Substitutions in an antibody Fv modelled against a lactococcal helix-turn-helix protein

The target was a helix-turn-helix domain-containing protein from Lactococcus lactis.

Target sequence: MEYQPNDFLTTDEIAKYYGISKPTVYNRKNDMRLISRFQPAIKFGGRRIRFKELEEFFAYFGTPECRNELNRIKALNRSKK

Starting Fv, numbered sequentially along the heavy (H:) and light (L:) chains: VH: QVQLQESGPGLVKPSETLSLTCTVSGFSVSSATLSWIRQPPGKGLEWIGYIISTGFTVFHSPLKSRVTISVDTSKNQFSLKLSSVTAADTAVYYCAKPGRRKGSPNPLAARGEYWGQGTLVTVSS VL: DIQMTQSPSSLSASVGDRVTITCRASENIGDFLAWYQQKQGKAPKLLLYAADSLEDGVPSRFSGSGSGTDYTLTISSLQPEDFATYFCQHAFTVPPTFGQGTKLEIK

Co-folded model of the target and the binder:
């Protein structure tokens, strides 16, 4: 299945396209919501993600920079409770 | 049939910009992830970075400030620019199309990986 | 970055010998491990991926094993065309990194 940059994908479509589980997709969506660059790509109450940012997020997710950014944000959110 | 071929000047002066082009056939640069890898003579391989189908780039951190990877879809080519070169940048440069393994969204060494033949770039006065 | 350390750095062997090359990762990389063969003046050629899966067209005398941090490439009966340098590579995280290589010389 080929997608265009402006296509919006469902959780099922993402899972099938990348060959990952639906729980993994939900975890990646949650991570995307934490990062200001990627949060706007999640639309329709969280049911759709734009393919362009999805591809860019997965490329970023593998980097140490992304890991450090997510760890910092999650630590800050825990300290606010 | 998938093919990749590197081209560019074989000699670059110190402090200048190294510029290489990879011409691909058998697939569209706009639909694939493409990588640059280098190998100094007699030494090991070093991944430089990749560009994904959207134009988003990821670079090896020590090189990040000096590297640009870009795509020309009309020519089915992608390119590498490395600024402010020194003798340490002398290497054979390869372009490659990595495979994608089921169960991982990241580009991986996987079935169906393709490499260009490589081009030597020497940095010398 | 995950460091990949190969052993030995070089070795000499005779045609027909069994040859073993090892690769150690600085952290657990699962089965995201590949082996490459590189002949002088040529691009690396993928031999094995996913630690033990043989790339199409690669002779069955090549095999891989290992998991976690320790991996092995075995050539069961060395042939003259196997004279080359061999690299392991992980693709578990960014950046993918390569071992320093093992130069195999045939006596």
């Amino acid at each position: 299945m080929e997608y265009q940059p402006n296509d919006f994908l469902t959780t099922d479509e993402i899972a099938k396209y990348y060959g990952i589980s639906k729980p993994t997709v939900y975890n990646r969506k949650n991570d995307m919501r934490l990062i200001s660059r990627f949060q706007p790509a999640i639309k329709f109450g969280g049911r759709r993600i734009r393919f362009k940012e999805l591809e860019e997020f997965f490329a970023y997710f593998g980097t140490p920079e992304c890991r450090n950014e997510l760890n910092r944000i999650k630590a800050l959110n825990r300290s606010k409770k | 049939q998938v093919q990749l071929q590197e081209s560019g000047p074989g000699l670059v002066k110190p402090s200048e910009t190294l510029s290489l082009t990879c011409t691909v056939s058998g697939f569209s640069v706009s639909s694939a992830t493409l990588s640059w890898i280098r190998q100094p003579p007699g030494k090991g391989l070093e991944w430089i970075g990749y560009i994904i189908s959207t134009g988003f780039t990821v670079f090896h951190s020590p090189l990040k400030s000096r590297v640009t990877i870009s795509v020309d879809t009309s020519k089915n080519q992608f390119s590498l620019k490395l600024s402010s070169v020194t003798a340490a940048d002398t290497a054979v440069y390869y372009c490659a199309k990595p495979g994608r393994r089921k169960g991982s969204p990241n580009p991986l060494a996987a079935r169906g990986e393709y490499w260009g033949q490589g081009t030597l770039v020497t940095v010398s006065s | 970055d995950i460091q990949m350390t190969q052993s030995p750095s070089s070795l000499s062997a005779s045609v027909g010998d069994r040859v073993t090359i090892t690769c150690r990762a600085s952290e657990n990389i699962g089965d995201f491990l590949a082996w490459y063969q590189q002949k002088q003046g040529k691009a690396p050629k993928l031999l094995l991926y996913a630690a033990d899966s043989l790339e199409d067209g690669v002779p069955s005398r090549f095999s891989g094993s290992g998991s976690g941090t320790d991996y092995t490439l075995t050539i069961s009966s060395l042939q003259p065309e196997d004279f080359a340098t061999y690299f392991c590579q992980h693709a578990f995280t960014v950046p993918p990194t390569f071992g320093q290589g093992t130069k195999l010389e045939i006596k």

All structures and effects described here were predicted by modelling, and none was checked by experiment.

The first mutant, H:S53N/T54I/F56Y/N106I, was a poorer predicted binder than the parent sequence. In CDR-H2 of the parent, H:Thr54 lay against target Lys52 and hydrogen-bonded to target Glu56, while H:Phe56 covered target Glu56, Ala59 and Tyr60. H:Ser53 and H:Asn106 made only glancing contact. Isoleucine at H:54 could not supply the hydrogen bond, but the mutant could not be placed reliably, and no single substitution could be blamed.

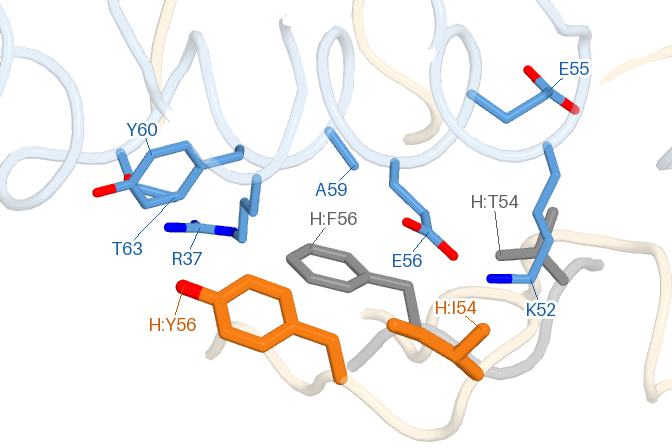
H:F56Y and H:T54I near target Lys52, Glu56, Ala59 and Tyr60, with old side chains in gray, new ones in orange and target residues in blue. These views use one predicted model apiece and draw its polar contacts as dashes; only those that persist from model to model count as bonds in the text.

With H:Y50W/I52T/T54D/G103I, predicted affinity decreased. H:Tyr50 had rested on target Ala59, H:Ile52 on target Glu55, Glu56 and Ala59, and H:Gly103 had brushed target Tyr18 and Gly19. No dependable binding mode emerged. A smaller side chain at H:52 and a carboxylate beside target Glu56 were both plausible liabilities.

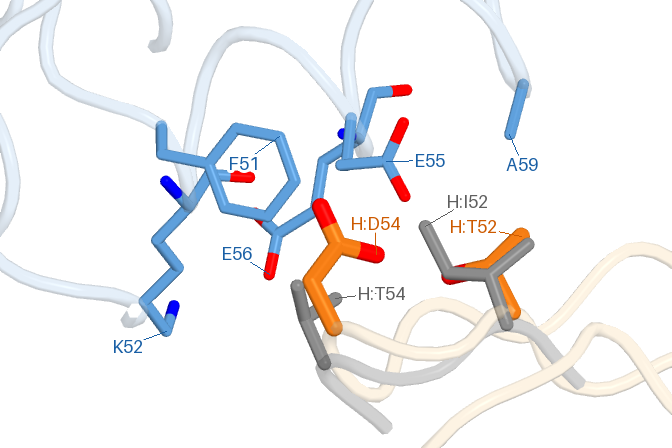
H:I52T and H:T54D, superimposed on the parent's pose, near target Lys52, Glu55, Glu56 and Ala59.

The single substitution H:N106S, in CDR-H3, came out behind in the prediction. The asparagine had only grazed target Phe58 and Gly62, yet with serine the position of the Fv became uncertain. Such faint contacts did not explain the loss.

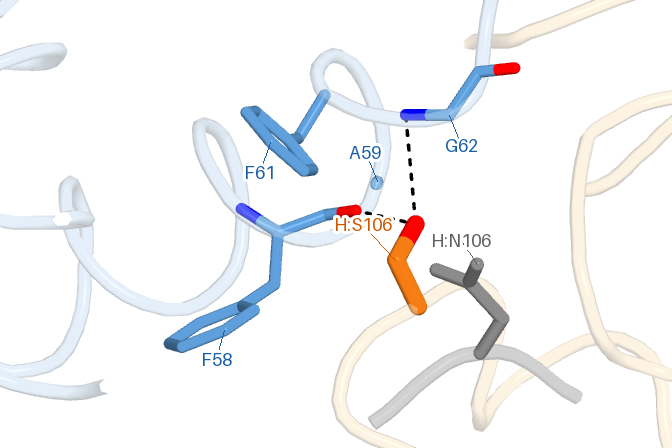
H:N106S beside target Phe58, Ala59, Phe61 and Gly62.

H:Y50F/T54R/G103R/S104A was predicted to destabilize the complex. It removed the hydroxyl of H:Tyr50, replaced the threonine bonded to target Glu56, and altered CDR-H3 residues that skimmed target Tyr18. Although arginine might have paired with the glutamate, it would also have brought bulk and positive charge close to target Lys52. The model offered no trustworthy arrangement in which to test either idea.

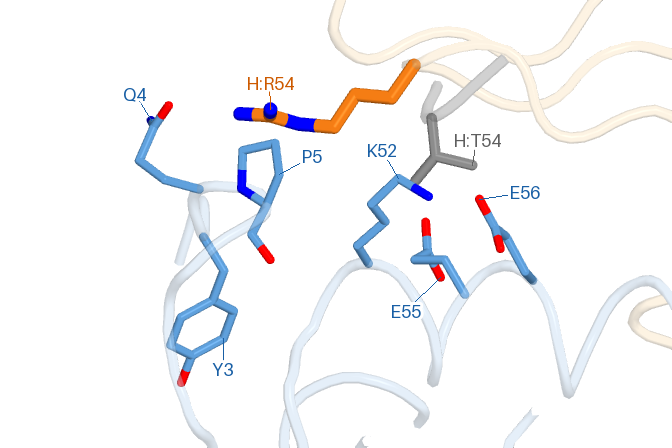
H:T54R, overlaid on the parent's pose, near target Lys52, Glu55 and Glu56.

Predicted affinity decreased with H:I52D. Isoleucine had provided a nonpolar surface against target Glu55, Glu56 and Ala59, whereas the aspartate mutant found no well-defined pose. Loss of that surface, probably compounded by repulsion from the glutamates, was a likely cause.

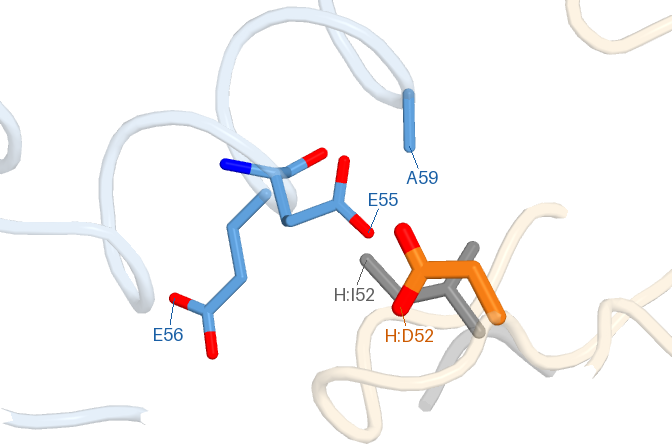
H:I52D, superimposed on the parent's pose, facing target Glu55, Glu56 and Ala59.

H:L34V/S53H/G112N with L:D31S was a better predicted binder and became the parent sequence. Where H:Ser53 had scarcely reached target Glu55, the longer histidine formed a hydrogen bond to it. Elsewhere, H:Leu108 settled against target Ala59 and H:Pro105 left target Phe58. The other substituted positions had no lasting contact with the target before or after, making the histidine the likeliest contributor, although this mutant did not isolate it.

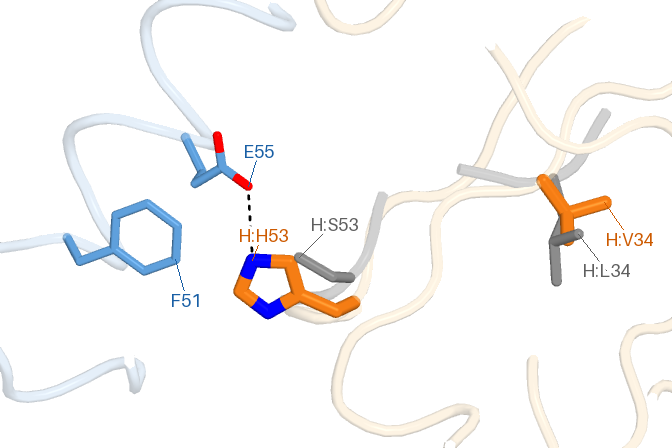
H:S53H and H:L34V, shown with target Phe51 and Glu55.

The mutant H:I52R/F56L/S104N/P107F came out far behind this new parent. H:Ile52 had lain across target Glu55, Glu56 and Ala59, H:Phe56 across target Arg37, Glu56, Ala59 and Tyr60, and H:Pro107 against target Tyr18; H:Ser104 had no regular partner. The mutant could not be docked with any certainty. Arginine's complementary charge evidently did not make up for the combined changes in shape.

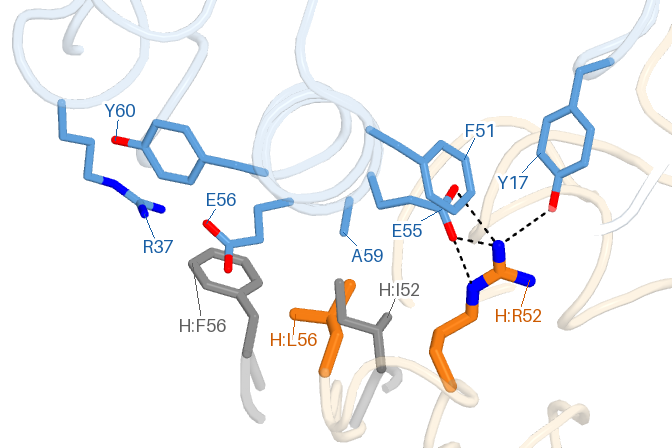
H:F56L and H:I52R among target Arg37, Glu55, Glu56, Ala59 and Tyr60.

Combining H:Y50L/F56L/V58G with L:T93R decreased predicted affinity. H:Tyr50 had touched target Ala59 and hydrogen-bonded to its backbone, and H:Val58 had also rested on that alanine; neither replacement stayed in contact. H:Leu56 retained only target Glu56 from the patch that phenylalanine had covered, while L:93 remained at the fringe of target Gly62. The Fv shifted and H:Ile52 lost its contacts. New ones, including H:Pro105 with target Phe58 and H:Pro107 with target Glu55, apparently did not compensate for the smaller CDR-H2 side chains.

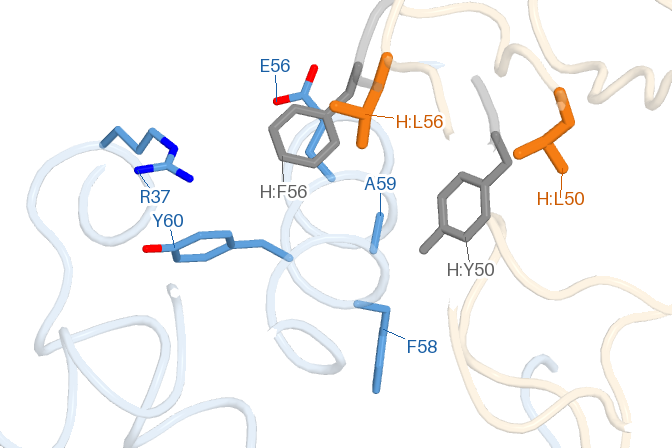
H:F56L and H:Y50L near target Arg37, Glu56, Ala59 and Tyr60.

On its own, H:T54I gave a much poorer predicted binder. Threonine had fitted against target Lys52 and Glu56 and hydrogen-bonded to the latter, but with isoleucine no convincing complex was obtained. Since both side chains are β-branched, the result pointed to the hydroxyl or to threonine's smaller size, consistent with the earlier mutants carrying isoleucine, aspartate or arginine here.

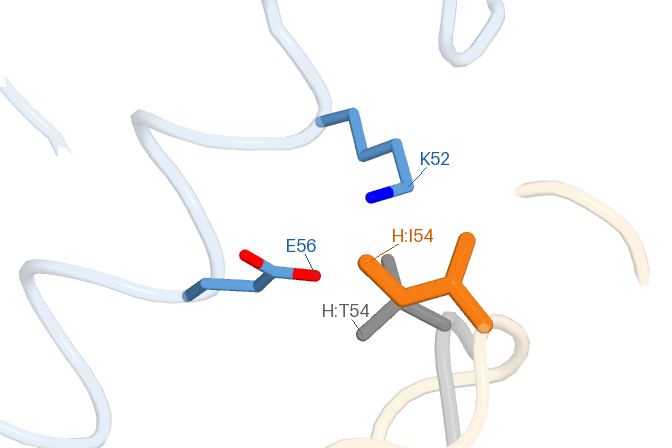
H:T54I beside target Lys52 and Glu56.

H:S31D/R101E/N106P with L:F32N was predicted to destabilize the complex severely. In the parent, H:Arg101 lay against target Tyr18 and formed a salt bridge with target Glu55, and H:Asn106 hydrogen-bonded to the backbone of target Phe58. The other substituted residues made no persistent contact. The mutant's placement was unresolved, but charge reversal near the glutamate and a proline unable to donate a hydrogen bond could each have contributed.

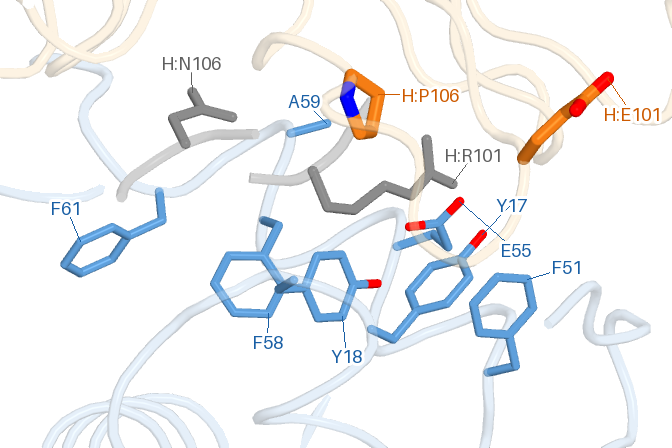
H:N106P and H:R101E, overlaid on the parent's pose, near target Tyr18, Glu55 and Phe58.

Predicted affinity decreased sharply with H:Y50H. The tyrosine had both contacted target Ala59 and bonded to its backbone, and the histidine mutant had no reliable orientation. The shorter ring probably could not reach the same partner. Tryptophan, phenylalanine and leucine, each tried alongside other changes, likewise lacked the phenolic hydroxyl.

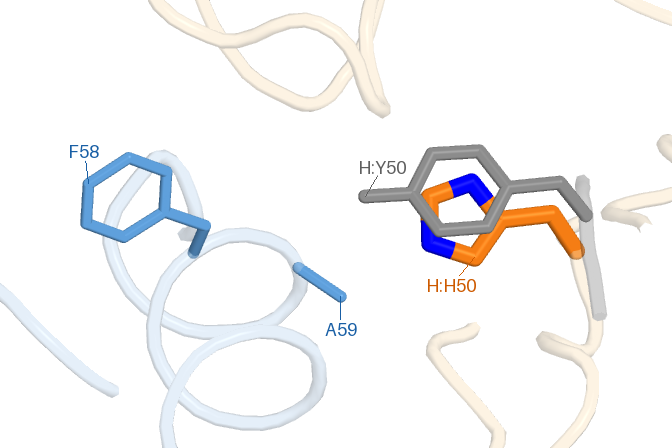
H:Y50H next to target Phe58 and Ala59.

H:L108F came out far ahead in the prediction and was adopted as the parent sequence. Leucine had reached only target Ala59, whereas phenylalanine spread over target Glu55, Phe58 and Ala59. Elsewhere in CDR-H3, H:Arg100 gained a salt bridge with target Glu55 and contact with target Tyr17, and H:Lys102 met target Tyr18. The broad ring appeared to fit the helix surface better and thereby to help seat the loop.

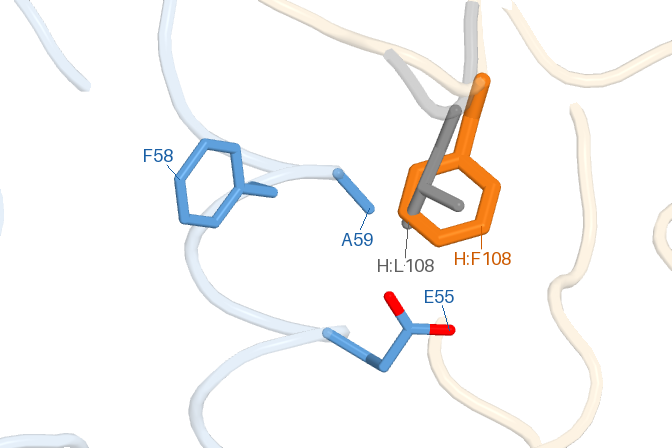
H:L108F against target Glu55, Phe58 and Ala59.

H:S104V with L:S53T/T93L left predicted affinity essentially unchanged, and the parent was retained. In CDR-L3, L:Thr93 had hydrogen-bonded to the backbone of target Gly62, and leucine instead lay against that residue, perhaps an even exchange. Neither of the other positions engaged the target consistently with either side chain.

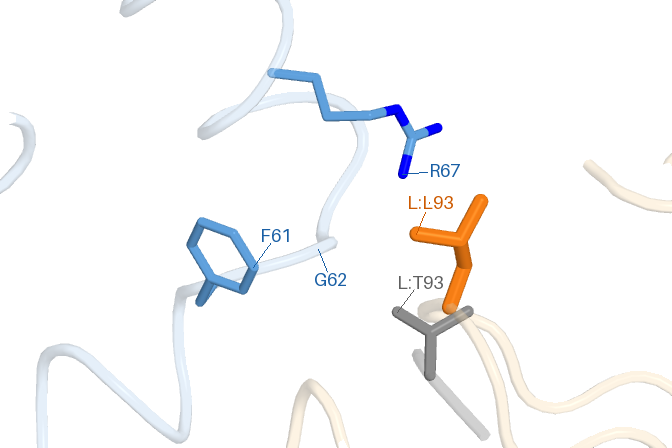
L:T93L near target Phe61, Gly62 and Arg67.

The reversion H:H53S was a far poorer predicted binder. Histidine had rested on target Glu55 and hydrogen-bonded to it, while serine hardly reached it. H:Arg100 and H:Lys102 also lost their new contacts, and although H:Arg101 took over at target Tyr17 and Glu55, this did not offset the loss. The histidine was thus important in this background, supporting its suspected part in the earlier gain.

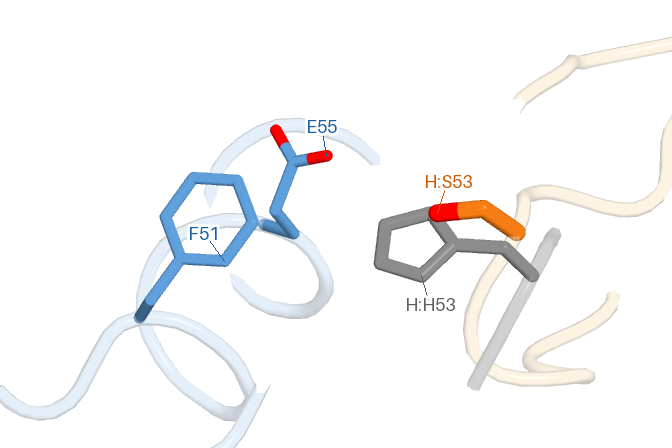
H:H53S beside target Phe51 and Glu55.

H:F108S was predicted to destabilize the complex greatly. In place of the ring's contact with target Glu55, Phe58 and Ala59, serine merely brushed the alanine, and the interactions of H:Arg100 and H:Lys102 disappeared. Taken with leucine, this suggested that the position needed a large hydrophobic side chain to support the surrounding loop.

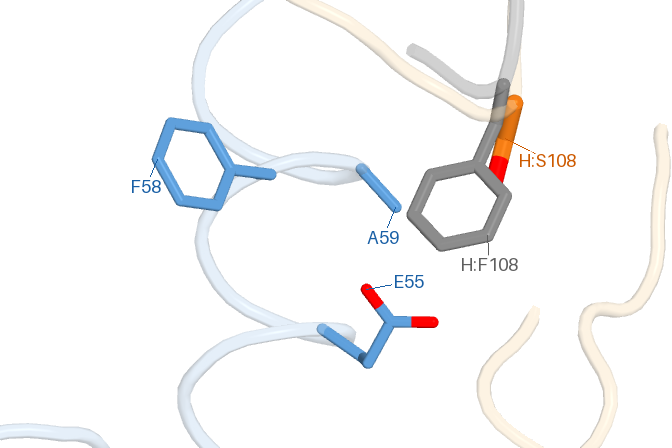
H:F108S facing target Glu55, Phe58 and Ala59.

With H:P98V and L:G30Y/T93L, predicted affinity increased, and these substitutions were carried forward. Leucine at L:93 again exchanged a hydrogen bond for close contact with target Gly62. L:Val94 gained a backbone-to-backbone hydrogen bond with that glycine, while H:Tyr50 no longer pressed on target Ala59 but kept its hydrogen bond. Neither H:98 nor L:30 made steady contact before or after. Because L:T93L had also appeared in a neutral mutant, an indirect effect on loop shape was possible, but the gain could not be assigned.

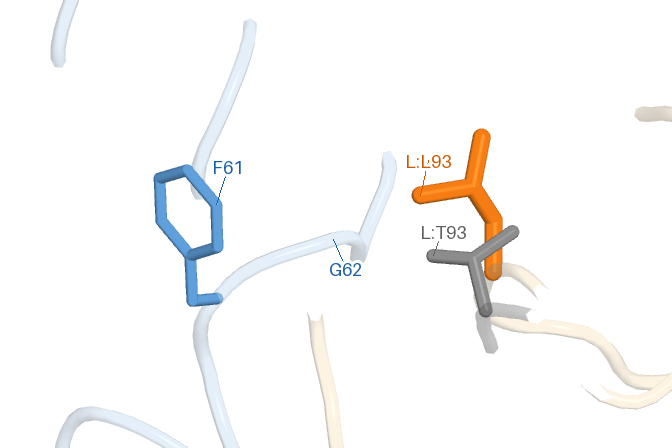
L:T93L alongside target Phe61 and Gly62.

This mutant was the best design overall and a far better predicted binder than the starting Fv, with a confidently modelled interface. It carried H:L34V/S53H/P98V/L108F/G112N and L:G30Y/D31S/T93L.

Final sequence: VH: QVQLQESGPGLVKPSETLSLTCTVSGFSVSSATVSWIRQPPGKGLEWIGYIIHTGFTVFHSPLKSRVTISVDTSKNQFSLKLSSVTAADTAVYYCAKVGRRKGSPNPFAARNEYWGQGTLVTVSS VL: DIQMTQSPSSLSASVGDRVTITCRASENIYSFLAWYQQKQGKAPKLLLYAADSLEDGVPSRFSGSGSGTDYTLTISSLQPEDFATYFCQHAFLVPPTFGQGTKLEIK

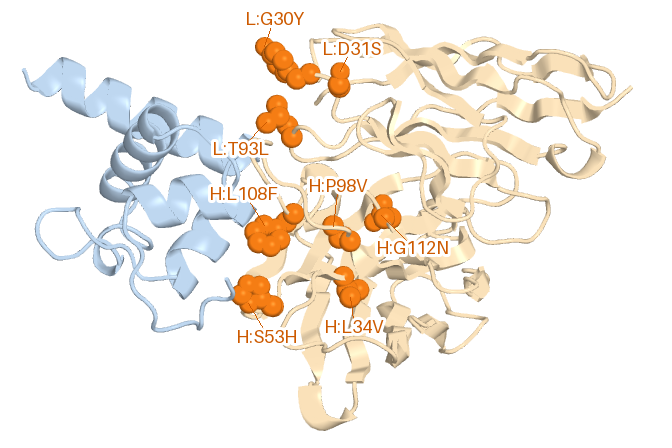
The final complex, with the target in pale blue, the Fv in pale orange and side chains that differ from the start as orange spheres.

Overall, the predictions favored a binder that covered the target helix from Lys52 to Tyr60 with close-fitting side chains and well-placed hydrogen-bond donors. The clearest preferences were for a large aromatic ring at H:108 over target Glu55, Phe58 and Ala59, histidine at H:53 for target Glu55, threonine at H:54 for target Glu56, tyrosine at H:50 for the backbone of target Ala59, and nonpolar isoleucine at H:52. H:Asn106, which bonded to the backbone of target Phe58, Ala59 and Phe61 in the final model, was also worth keeping, as was H:Phe56, though it was never varied alone. The salt bridge from H:Arg100 to target Glu55, CDR-H3 contacts with target Tyr17 and Tyr18, and CDR-L3 contacts with target Gly62 extended the interface, and L:93 tolerated either threonine or leucine. The predictions disfavored smaller side chains at the central positions, acidic residues facing the target glutamates, and loss of the hydroxyls at H:50 and H:54; nor did any mutant with arginine at H:52 or H:54 improve on its parent.